Side-chain replacements in a nanobody against an Impact N-terminal domain-containing protein

The target is an Impact N-terminal domain-containing protein from Rhodobacterales.

Target sequence: MRQLTGIVSDRGSKYAVSGGPAASREEVDAFLKDLKRDKKFAKATHNTWAVLLPDGTPLKGDDGEAGAGMVIVRMLERAELTGQLIVVTRWYGGKHLGGDRFRHVQTCVSEWLDSFAD

Starting nanobody, numbered sequentially along the chain: QVQLQESGGGLVQAGGSLKLSCTASGLTSGIVVMGWFRQIARKKREFVASIKKFSGRTNYLDSVKGRFIISRDDAKNTLYLQMNSLKPEDTAVYYCAAKGFSLERTSFSTPDYWGQGTQVTVSS

This is the structural model for those sequences.
């Protein structure tokens, strides 16, 4: 699991991104369970996730951040990256972010993807 | 796979400006870093500037910071290098370069793709 914390802080909301191998829905579920063994992640407002399976089939979960899973799917498709689950975690800060909530999801995924190239 | 084509090189007076372009074609969706290297005569190629595809973060050779500006136009698959306040020591062949995505940590010091180069000559 490659994890980046402190990626975004906006109007009290805080973001982290986690990612690693998952090639089936069963592996997705195992990854999410392992992530949520950390109480901070288990209590997060959203753990939005997506993966492209090895055959290119998208799987996603918004986890209450409607539409955010598709943002991750589109970025994985743009990167042509399969078999890597990405989870964008948000801790709600008490203020609505409007359209910025999707921009922050994009930022988290962008930083995770770029973290493999220095 | 990926082809890189530079343009915009030429002769310019010291203190002048020049803008280089690099158009990428082929399987460009897998590119995560693009940038510029230069080869001063009788020296190794040296890094000049880079831009990351997803975040847009830039990095510069110290001697060009504040004078050179790297940018991208994603719609045109084109990378730019705006070179201002040019000095004779900036005289070099400038190469566009790109790095593909890899799950292993890699460095832009070893790009996967190179252009043919464009000559920039700065006269005193």
């Amino acid at each position: 699991m490659r994890q980046l914390t402190g990626i975004v802080s906006d109007r009290g909301s805080k973001y982290a991104v986690s990612g690693g191998p998952a090639a089936s829905r069963e592996e997705v579920d195992a990854f999410l369970k392992d992530l949520k063994r950390d109480k901070k992640f288990a209590k997060a407002t959203h753990n939005t996730w997506a993966v492209l399976l090895p055959d290119g089939t998208p799987l996603k979960g918004d986890d209450g951040e409607a539409g955010a899973g598709m943002v991750i799917v589109r970025m994985l498709e743009r990167a042509e990256l399969t078999g890597q689950l990405i989870v964008v975690t948000r801790w709600y800060g008490g203020k609505h972010l409007g359209g910025d909530r999707f921009r922050h999801v994009q930022t988290c995924v962008s930083e995770w993807l770029d973290s493999f190239a220095d | 796979q990926v082809q890189l084509q530079e343009s915009g090189g030429g002769l310019v007076q010291a203190g002048g400006s020049l803008k280089l372009s690099c158009t990428a074609s082929g399987l460009t969706s897998g590119i995560v870093v693009m940038g510029w290297f230069r080869q001063i005569a009788r020296k190794k190629r040296e890094f000049v500037a880079s831009i990351k595809k997803f975040s847009g973060r830039t990095n510069y050779l110290d001697s060009v910071k504040g004078r050179f500006i790297i940018s991208r136009d994603d719609a045109k698959n084109t990378l730019y290098l705006q070179m201002n306040s040019l000095k004779p020591e900036d005289t070099a062949v400038y190469y566009c370069a790109a790095k593909g995505f890899s799950l292993e940590r890699t460095s832009f010091s070893t790009p996967d793709y190179w252009g043919q180069g464009t000559q920039v000559t700065v006269s005193s």

All structures and changes in binding described here come from computer prediction, and none has been measured in a laboratory.

The first variant puts aspartate in place of the binder's Ser29 in CDR1, and phenylalanine in place of Leu103 and leucine in place of Glu104 in CDR3. Ser29 hydrogen-bonds to the target's Glu80, Leu103 rests against Gln84 and Phe116, and Glu104 grazes Phe116. Predicted affinity is lower, and no reliable binding pose emerges. An aspartate beside Glu80 could be repelled, but the three replacements cannot be judged separately. The starting design stays.

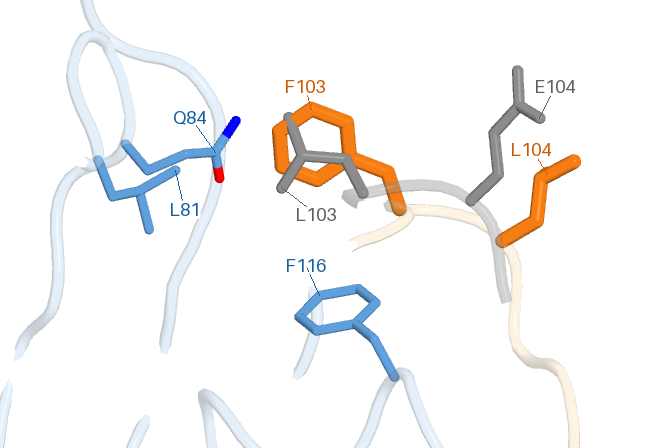
Phenylalanine in place of Leu103 and leucine in place of Glu104 near the target's Leu81, Gln84 and Phe116, with old side chains gray, new ones orange and target residues blue. In every panel, a dashed line is a polar contact in that particular model; the text goes by what most predictions agree on, which may be fewer bonds.

Next comes proline in place of the binder's Thr106, a CDR3 residue whose backbone hydrogen-bonds to that of the target's Phe116 and Asp118. Predicted affinity is essentially unchanged, and the threonine stays. Proline, which has no backbone NH to donate, loses those bonds but packs against Phe116, while the binder's Val32 meets the target's Ala117. The new packing may offset the loss.

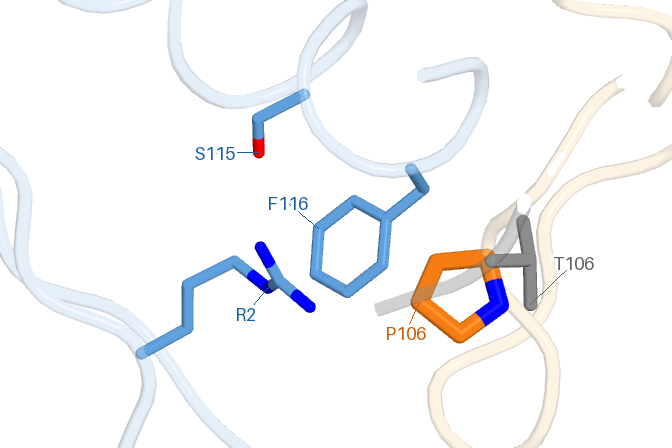
Proline in place of Thr106, with the old binder laid onto the new pose, near the target's Arg2, Ser115 and Phe116.

Another variant has asparagine in place of the binder's Ser29, aspartate in place of Val33 and threonine in place of Leu103. Ser29 bonds to the target's Glu80, Val33 in CDR1 brushes Ala117, and Leu103 lies against Gln84 and Phe116. The result is lower predicted affinity, with no dependable pose, and nothing is kept. Making two hydrophobic positions polar may contribute, though no single replacement can be blamed.

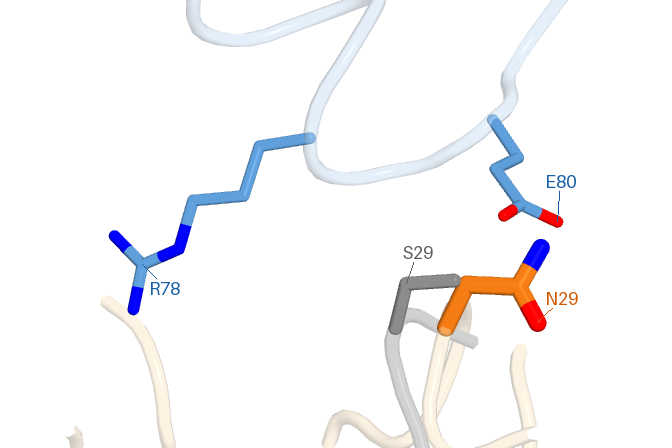
Asparagine in place of Ser29, laid onto the earlier design's pose, beside the target's Arg78 and Glu80.

In CDR2, threonine goes in place of the binder's Ser55, which hydrogen-bonds to the target's Asp114 through both backbone and side chain. Predicted affinity is higher, and this becomes the best design so far. Thr55 retains the bonds and also packs against Ser110, Glu111 and Asp114 on a target helix. Threonine keeps serine's hydroxyl and adds a methyl group, so it probably fills spare room without disturbing the polar contact.

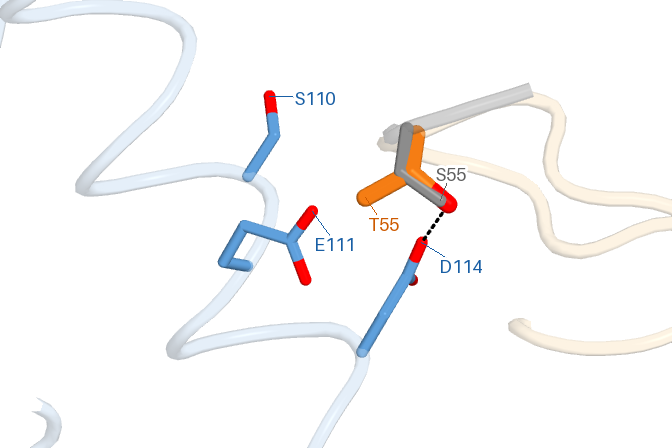
Threonine in place of Ser55, with the target's Ser110, Glu111 and Asp114.

With Thr55 carried forward, glycine is tried in place of the binder's Lys52, a CDR2 residue lying against the target's Asp114. Predicted affinity is much lower, so lysine stays. Gly52 hardly reaches Asp114. The binder's Phe54 also loses its packing on Arg78 and its backbone bond to Ser110, and Thr106 loses its backbone bond to Phe116. New contacts from the binder's Val33 to Ala117 and Phe101 to Trp112 do not compensate. Lysine likely helps seat the loops, and its positive charge suits this acidic patch.

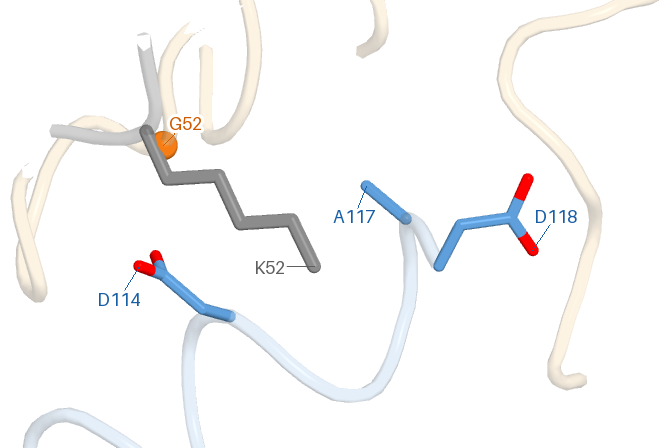
Glycine in place of Lys52, near the target's Asp114, Ala117 and Asp118.

The following variant has glycine in place of the binder's Ser29, which touches and hydrogen-bonds to the target's Glu80. Predicted affinity holds about level, and serine is retained. Gly29 only skims Arg78, Ala79 and Glu80, and the binder's Leu103 slips off Phe116. The serine's bond seems to be worth little, perhaps because water can satisfy the same groups.

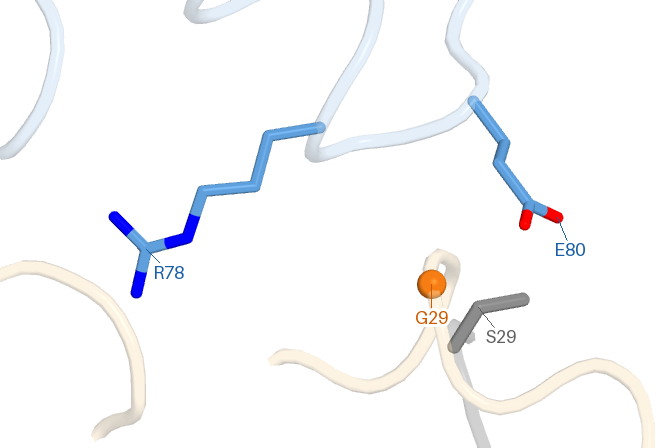
Glycine in place of Ser29, beside the target's Arg78 and Glu80.

Now the binder takes glycine in place of Phe54, tyrosine in place of Arg57 and phenylalanine in place of Leu103. Phe54 in CDR2 nestles among the target's Arg78, Ala79, Ser110, Leu113 and Asp114, nearby Arg57 forms a salt bridge with Glu111, and Leu103 contacts Gln84 and Phe116. Predicted affinity is far lower, the pose is uncertain, and the variant is dropped. Removing an aromatic ring and a salt bridge together is a plausible cause, but each replacement's share is unknown.

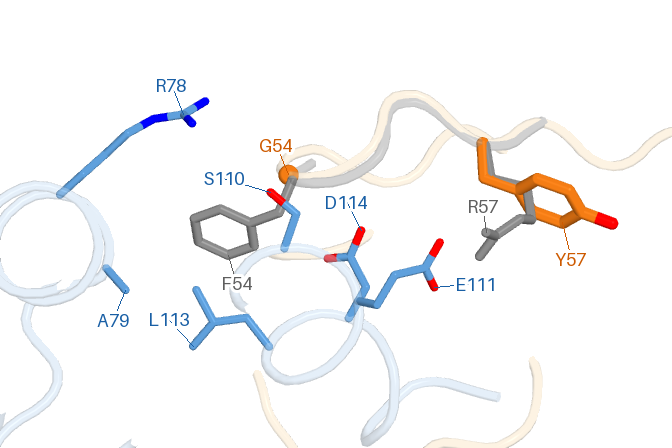
Glycine in place of Phe54 and tyrosine in place of Arg57, laid onto the earlier design's pose, with the target's Arg78, Ala79, Ser110, Glu111, Leu113 and Asp114.

A further combination puts serine in place of the binder's Phe54, leucine in place of Thr55 and tryptophan in place of Ser102. Phe54 sits between the target's helices, Thr55 bonds to Asp114, and Ser102 in CDR3 lightly touches Phe116. This gives much lower predicted affinity and no trustworthy pose, so none is kept. Serine cannot supply the ring's surface and leucine lacks threonine's hydroxyl. Either could matter, as could tryptophan's bulk.

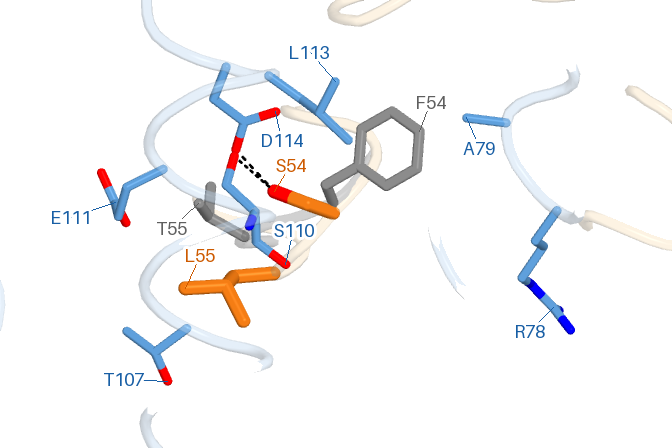
Serine in place of Phe54 and leucine in place of Thr55, with the target's Arg78, Ala79, Thr107, Ser110, Glu111, Leu113 and Asp114.

Tryptophan is then tried in place of the binder's Phe54, which packs against the target's Arg78, Ala79, Ser110, Leu113 and Asp114, with backbone bonds to Ser110 and Asp114. Predicted affinity is much higher, making this the best design so far. Trp54 keeps that packing and reaches Met75 as well, although the bond to Ser110 drops out. The binder's Phe101, in CDR3, gains contact with Leu113. The larger ring probably fills the largely nonpolar space between the helices more completely.

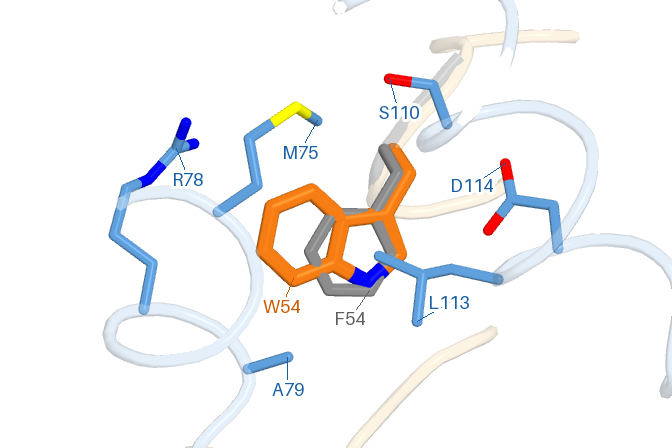
Tryptophan in place of Phe54, among the target's Met75, Arg78, Ala79, Ser110, Leu113 and Asp114.

The next variant carries tryptophan in place of the binder's Val32, asparagine in place of Trp54 and tryptophan in place of Arg105. Val32 in CDR1 grazes the target's Leu113, Asp114 and Ala117, Trp54 spans the helices, and Arg105 in CDR3 sits near the like-charged Arg2. Predicted affinity is far lower, and all three are discarded. Trp32 packs against Leu113 and bonds to its backbone, and Trp105 meets Phe116 and Asp118. Asn54, however, bonds to Asp114 without reaching Met75, Arg78 or Ala79. Losing the ring at 54 may outweigh the new contacts, though this variant does not isolate it.

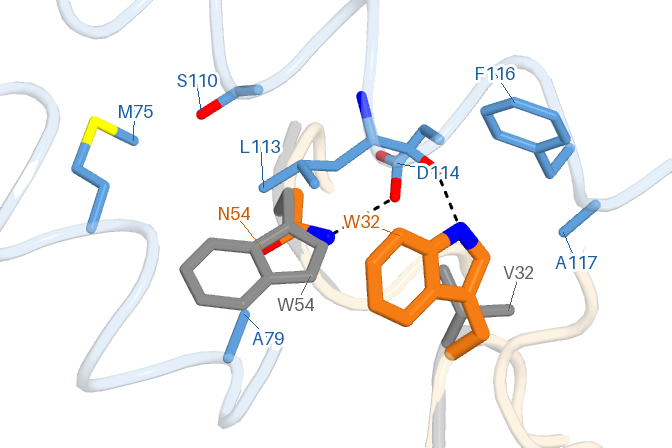
Asparagine in place of Trp54 and tryptophan in place of Val32, with the target's Met75, Ala79, Ser110, Leu113, Asp114, Phe116 and Ala117.

Glycine now goes in place of the binder's Thr106. Besides its backbone bonds to the target's Phe116 and Asp118, the threonine here makes a side-chain hydrogen bond to the backbone of Phe116. Predicted affinity comes out lower, and threonine stays. Gly106 keeps only the backbone bonds, while the binder's Phe101 leaves Leu113 and Leu103 leaves Phe116. In this particular design, the threonine may help steady CDR3.

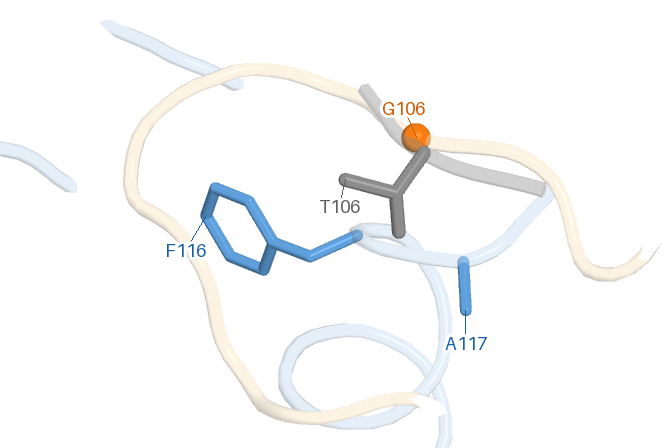
Glycine in place of Thr106, near the target's Phe116 and Ala117.

Another set brings aspartate in place of the binder's Gly56, leucine in place of Arg57 and histidine in place of Ser107. Gly56 in CDR2 brushes the target's Asp114, Arg57 pairs with Glu111, and Ser107 in CDR3 just reaches Asp118. Predicted affinity is much lower, and the set is not kept. His107 packs against Asp118, but neither Asp56 nor Leu57 holds a stable contact. Removing a positive charge and adding a negative one beside an acidic helix is a likely, though unseparated, cause.

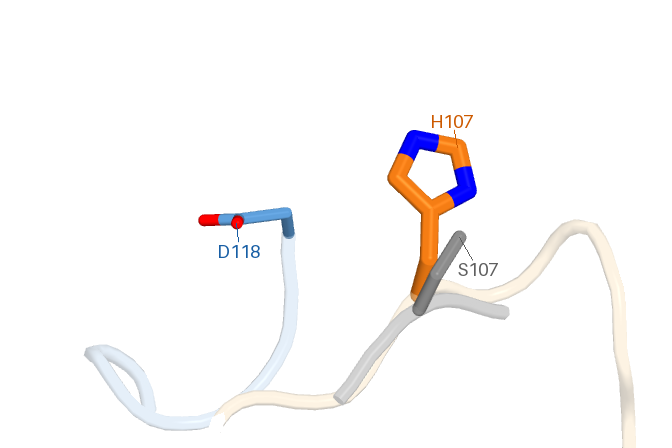
Histidine in place of Ser107, beside the target's Asp118.

Glycine is next put in place of the binder's Ser102, which makes only glancing contact with the target's Phe116. Predicted affinity is lower, so serine remains. Gly102 touches Phe116 just as lightly, but its neighbors shift: Phe101 trades the target's Leu113 for Trp112, and Leu103 loses Gln84 and Phe116. The binder's Val33 picks up Ala117. Glycine's flexibility may unsettle the loop, which suggests how a residue can matter with little contact of its own.

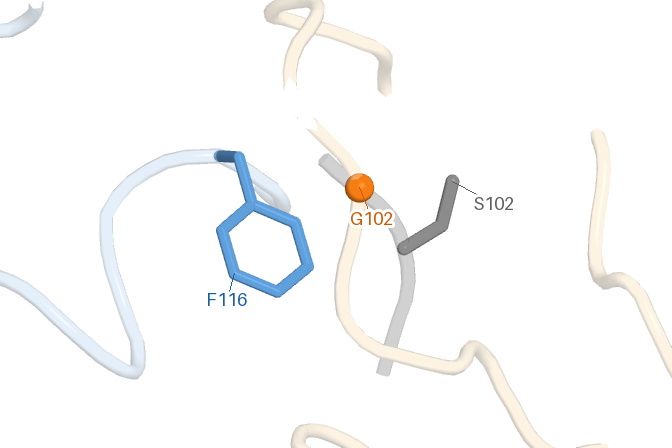
Glycine in place of Ser102, near the target's Phe116.

Histidine follows, in place of the binder's Thr55, which packs against the target's Ser110, Glu111 and Asp114 and hydrogen-bonds to Asp114. Here predicted affinity is far lower, and threonine is kept. His55 lies against the target's Thr107, Ser110 and Glu111 and bonds to Glu111, but holds Asp114 only through its backbone. The binder's Arg57 gains packing on Glu111, while Trp54 loses Met75, Phe101 loses Leu113 and Ser29 loses its bond to Glu80. The ring is probably too large here and nudges the binder out of position.

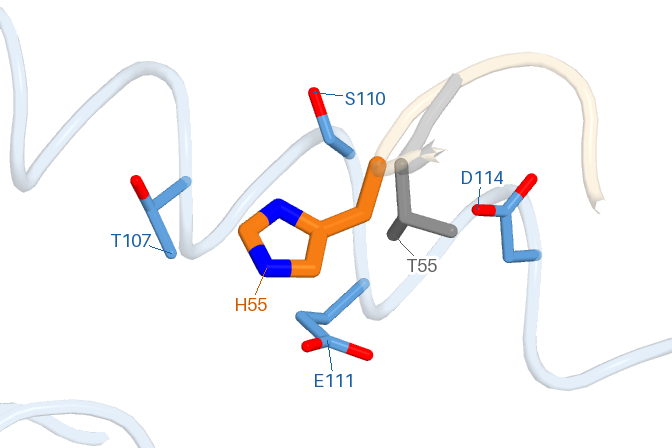
Histidine in place of Thr55, with the target's Thr107, Ser110, Glu111 and Asp114.

The next replacement is glycine in place of the binder's Arg57, the salt-bridge partner of the target's Glu111. Lower predicted affinity results, and arginine stays. Gly57 has no lasting contact with the target, the binder's Phe101 comes off Leu113, and Thr106 loses its side-chain bond to Phe116. With only one residue changed, this is more direct evidence that the charge pair contributes, although a looser loop could also play a part.

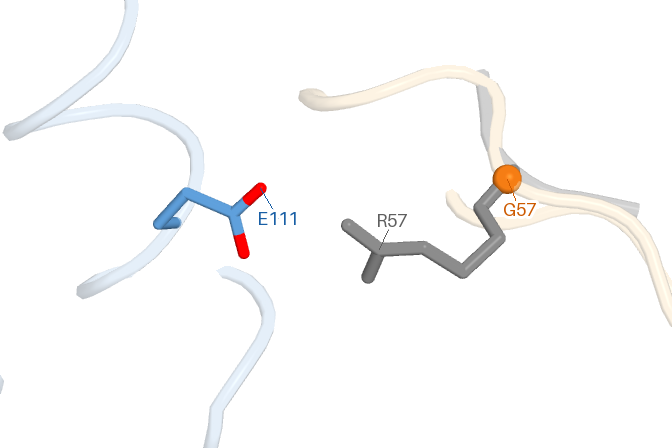
Glycine in place of Arg57, near the target's Glu111.

Phenylalanine is now tried alone in place of the binder's Leu103, which rests against the target's Gln84 and Phe116. Predicted affinity is lower, and leucine is retained. Phe103 touches the same residues, so the contacts do not explain the difference. A flat, rigid ring may simply fit less well than a branched aliphatic chain.

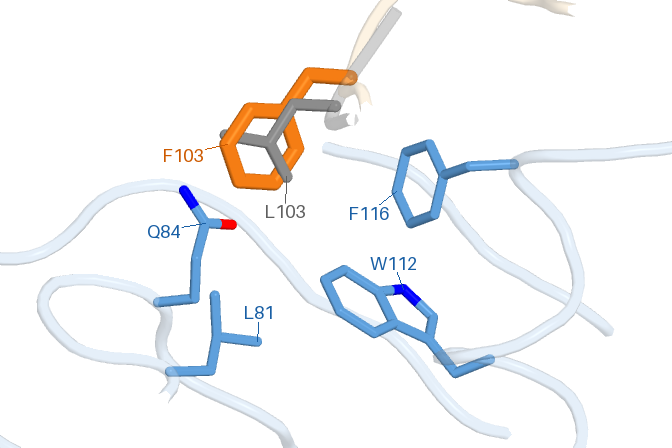
Phenylalanine in place of Leu103, with the target's Leu81, Gln84, Trp112 and Phe116.

The binder then takes isoleucine in place of Val32, arginine in place of Lys53 and lysine in place of Glu104. Val32 skims the target's Leu113, Asp114 and Ala117, Lys53 in CDR2 grazes Asp114, and Glu104 brushes Phe116. Predicted affinity is higher, and all three enter the best design so far. Ile32 packs against Asp114 and Ala117, Arg53 lies near the like-charged Arg78, and Lys104 still hardly touches Phe116. The binder's framework Asp74 regains a salt bridge with Arg78 that the starting design had. Closer packing or a more positive binder facing an acidic surface could be responsible, but no one replacement can be credited.

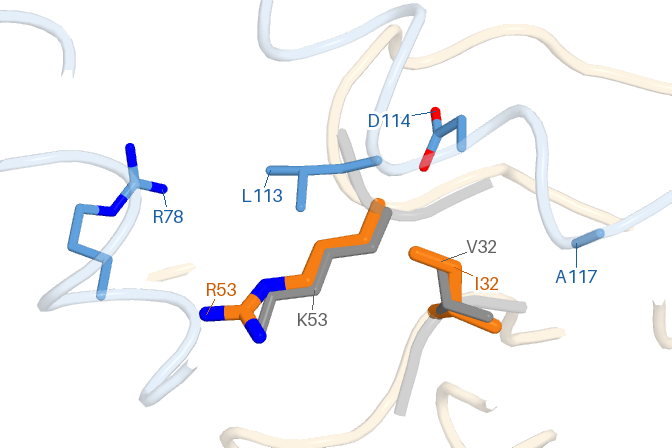
Isoleucine in place of Val32 and arginine in place of Lys53, with the target's Arg78, Leu113, Asp114 and Ala117.

On this background, glycine is tried in place of the binder's Thr106, which now packs against the target's Ala117 and has backbone bonds to Phe116 and Asp118. Predicted affinity is about the same, and threonine stays. Gly106 keeps the backbone bonds, the binder's Ile32 shifts from Asp114 to Phe116, and Phe101 loses Leu113. The same replacement lowered predicted affinity earlier, perhaps because threonine then had a side-chain bond to lose.

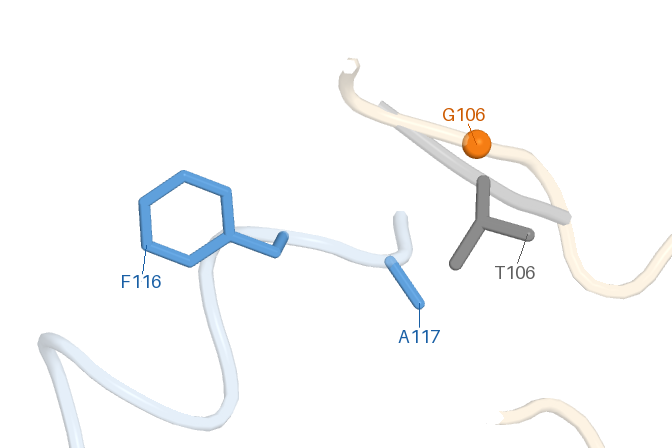
Glycine in place of Thr106, beside the target's Phe116 and Ala117.

The best design overall has isoleucine in place of Val32, arginine in place of Lys53, tryptophan in place of Phe54, threonine in place of Ser55 and lysine in place of Glu104. Its predicted affinity is much higher than the starting design's, and its interface is modelled with confidence.

Final sequence: QVQLQESGGGLVQAGGSLKLSCTASGLTSGIIVMGWFRQIARKKREFVASIKRWTGRTNYLDSVKGRFIISRDDAKNTLYLQMNSLKPEDTAVYYCAAKGFSLKRTSFSTPDYWGQGTQVTVSS

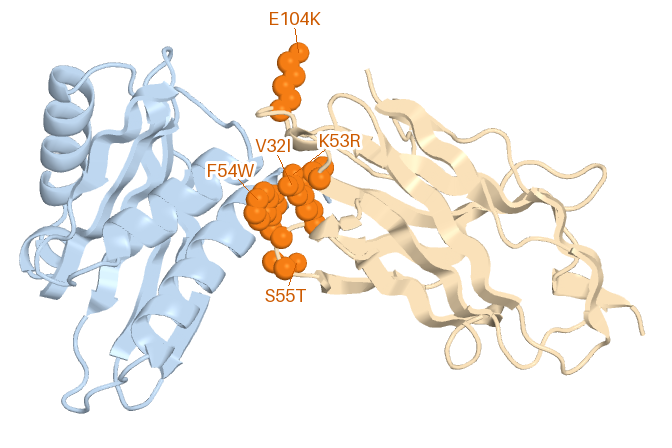
The whole final complex, with the target pale blue, the binder pale orange and the side chains that differ from the start as orange spheres.

The predictions favor a binder anchored through CDR2. Position 54 needs a large aromatic ring, best of all tryptophan among those tried, reaching from the target's Met75, Arg78 and Ala79 across to Ser110, Leu113 and Asp114. Position 55 suits a small hydroxyl-bearing side chain, preferably threonine, bonded to Asp114. Lysine at 52 and arginine at 57 complement the target's acidic Asp114 and Glu111.

In CDR3, the favored arrangement has Phe101 against the target's Leu81, Leu113 and Phe116, serine at 102, leucine at 103, and the backbone of 106 paired with the end of the target chain. The binder's Ile32, Arg53 and Lys104 are supported only as a group, while the side chain at 29 seems to matter little and that at 106 depends on context. The predictions argue against small residues at 54, bulky ones at 55, phenylalanine at 103 and glycine at 52, 57 or 102, and more tentatively against negative charge facing the target's acidic residues.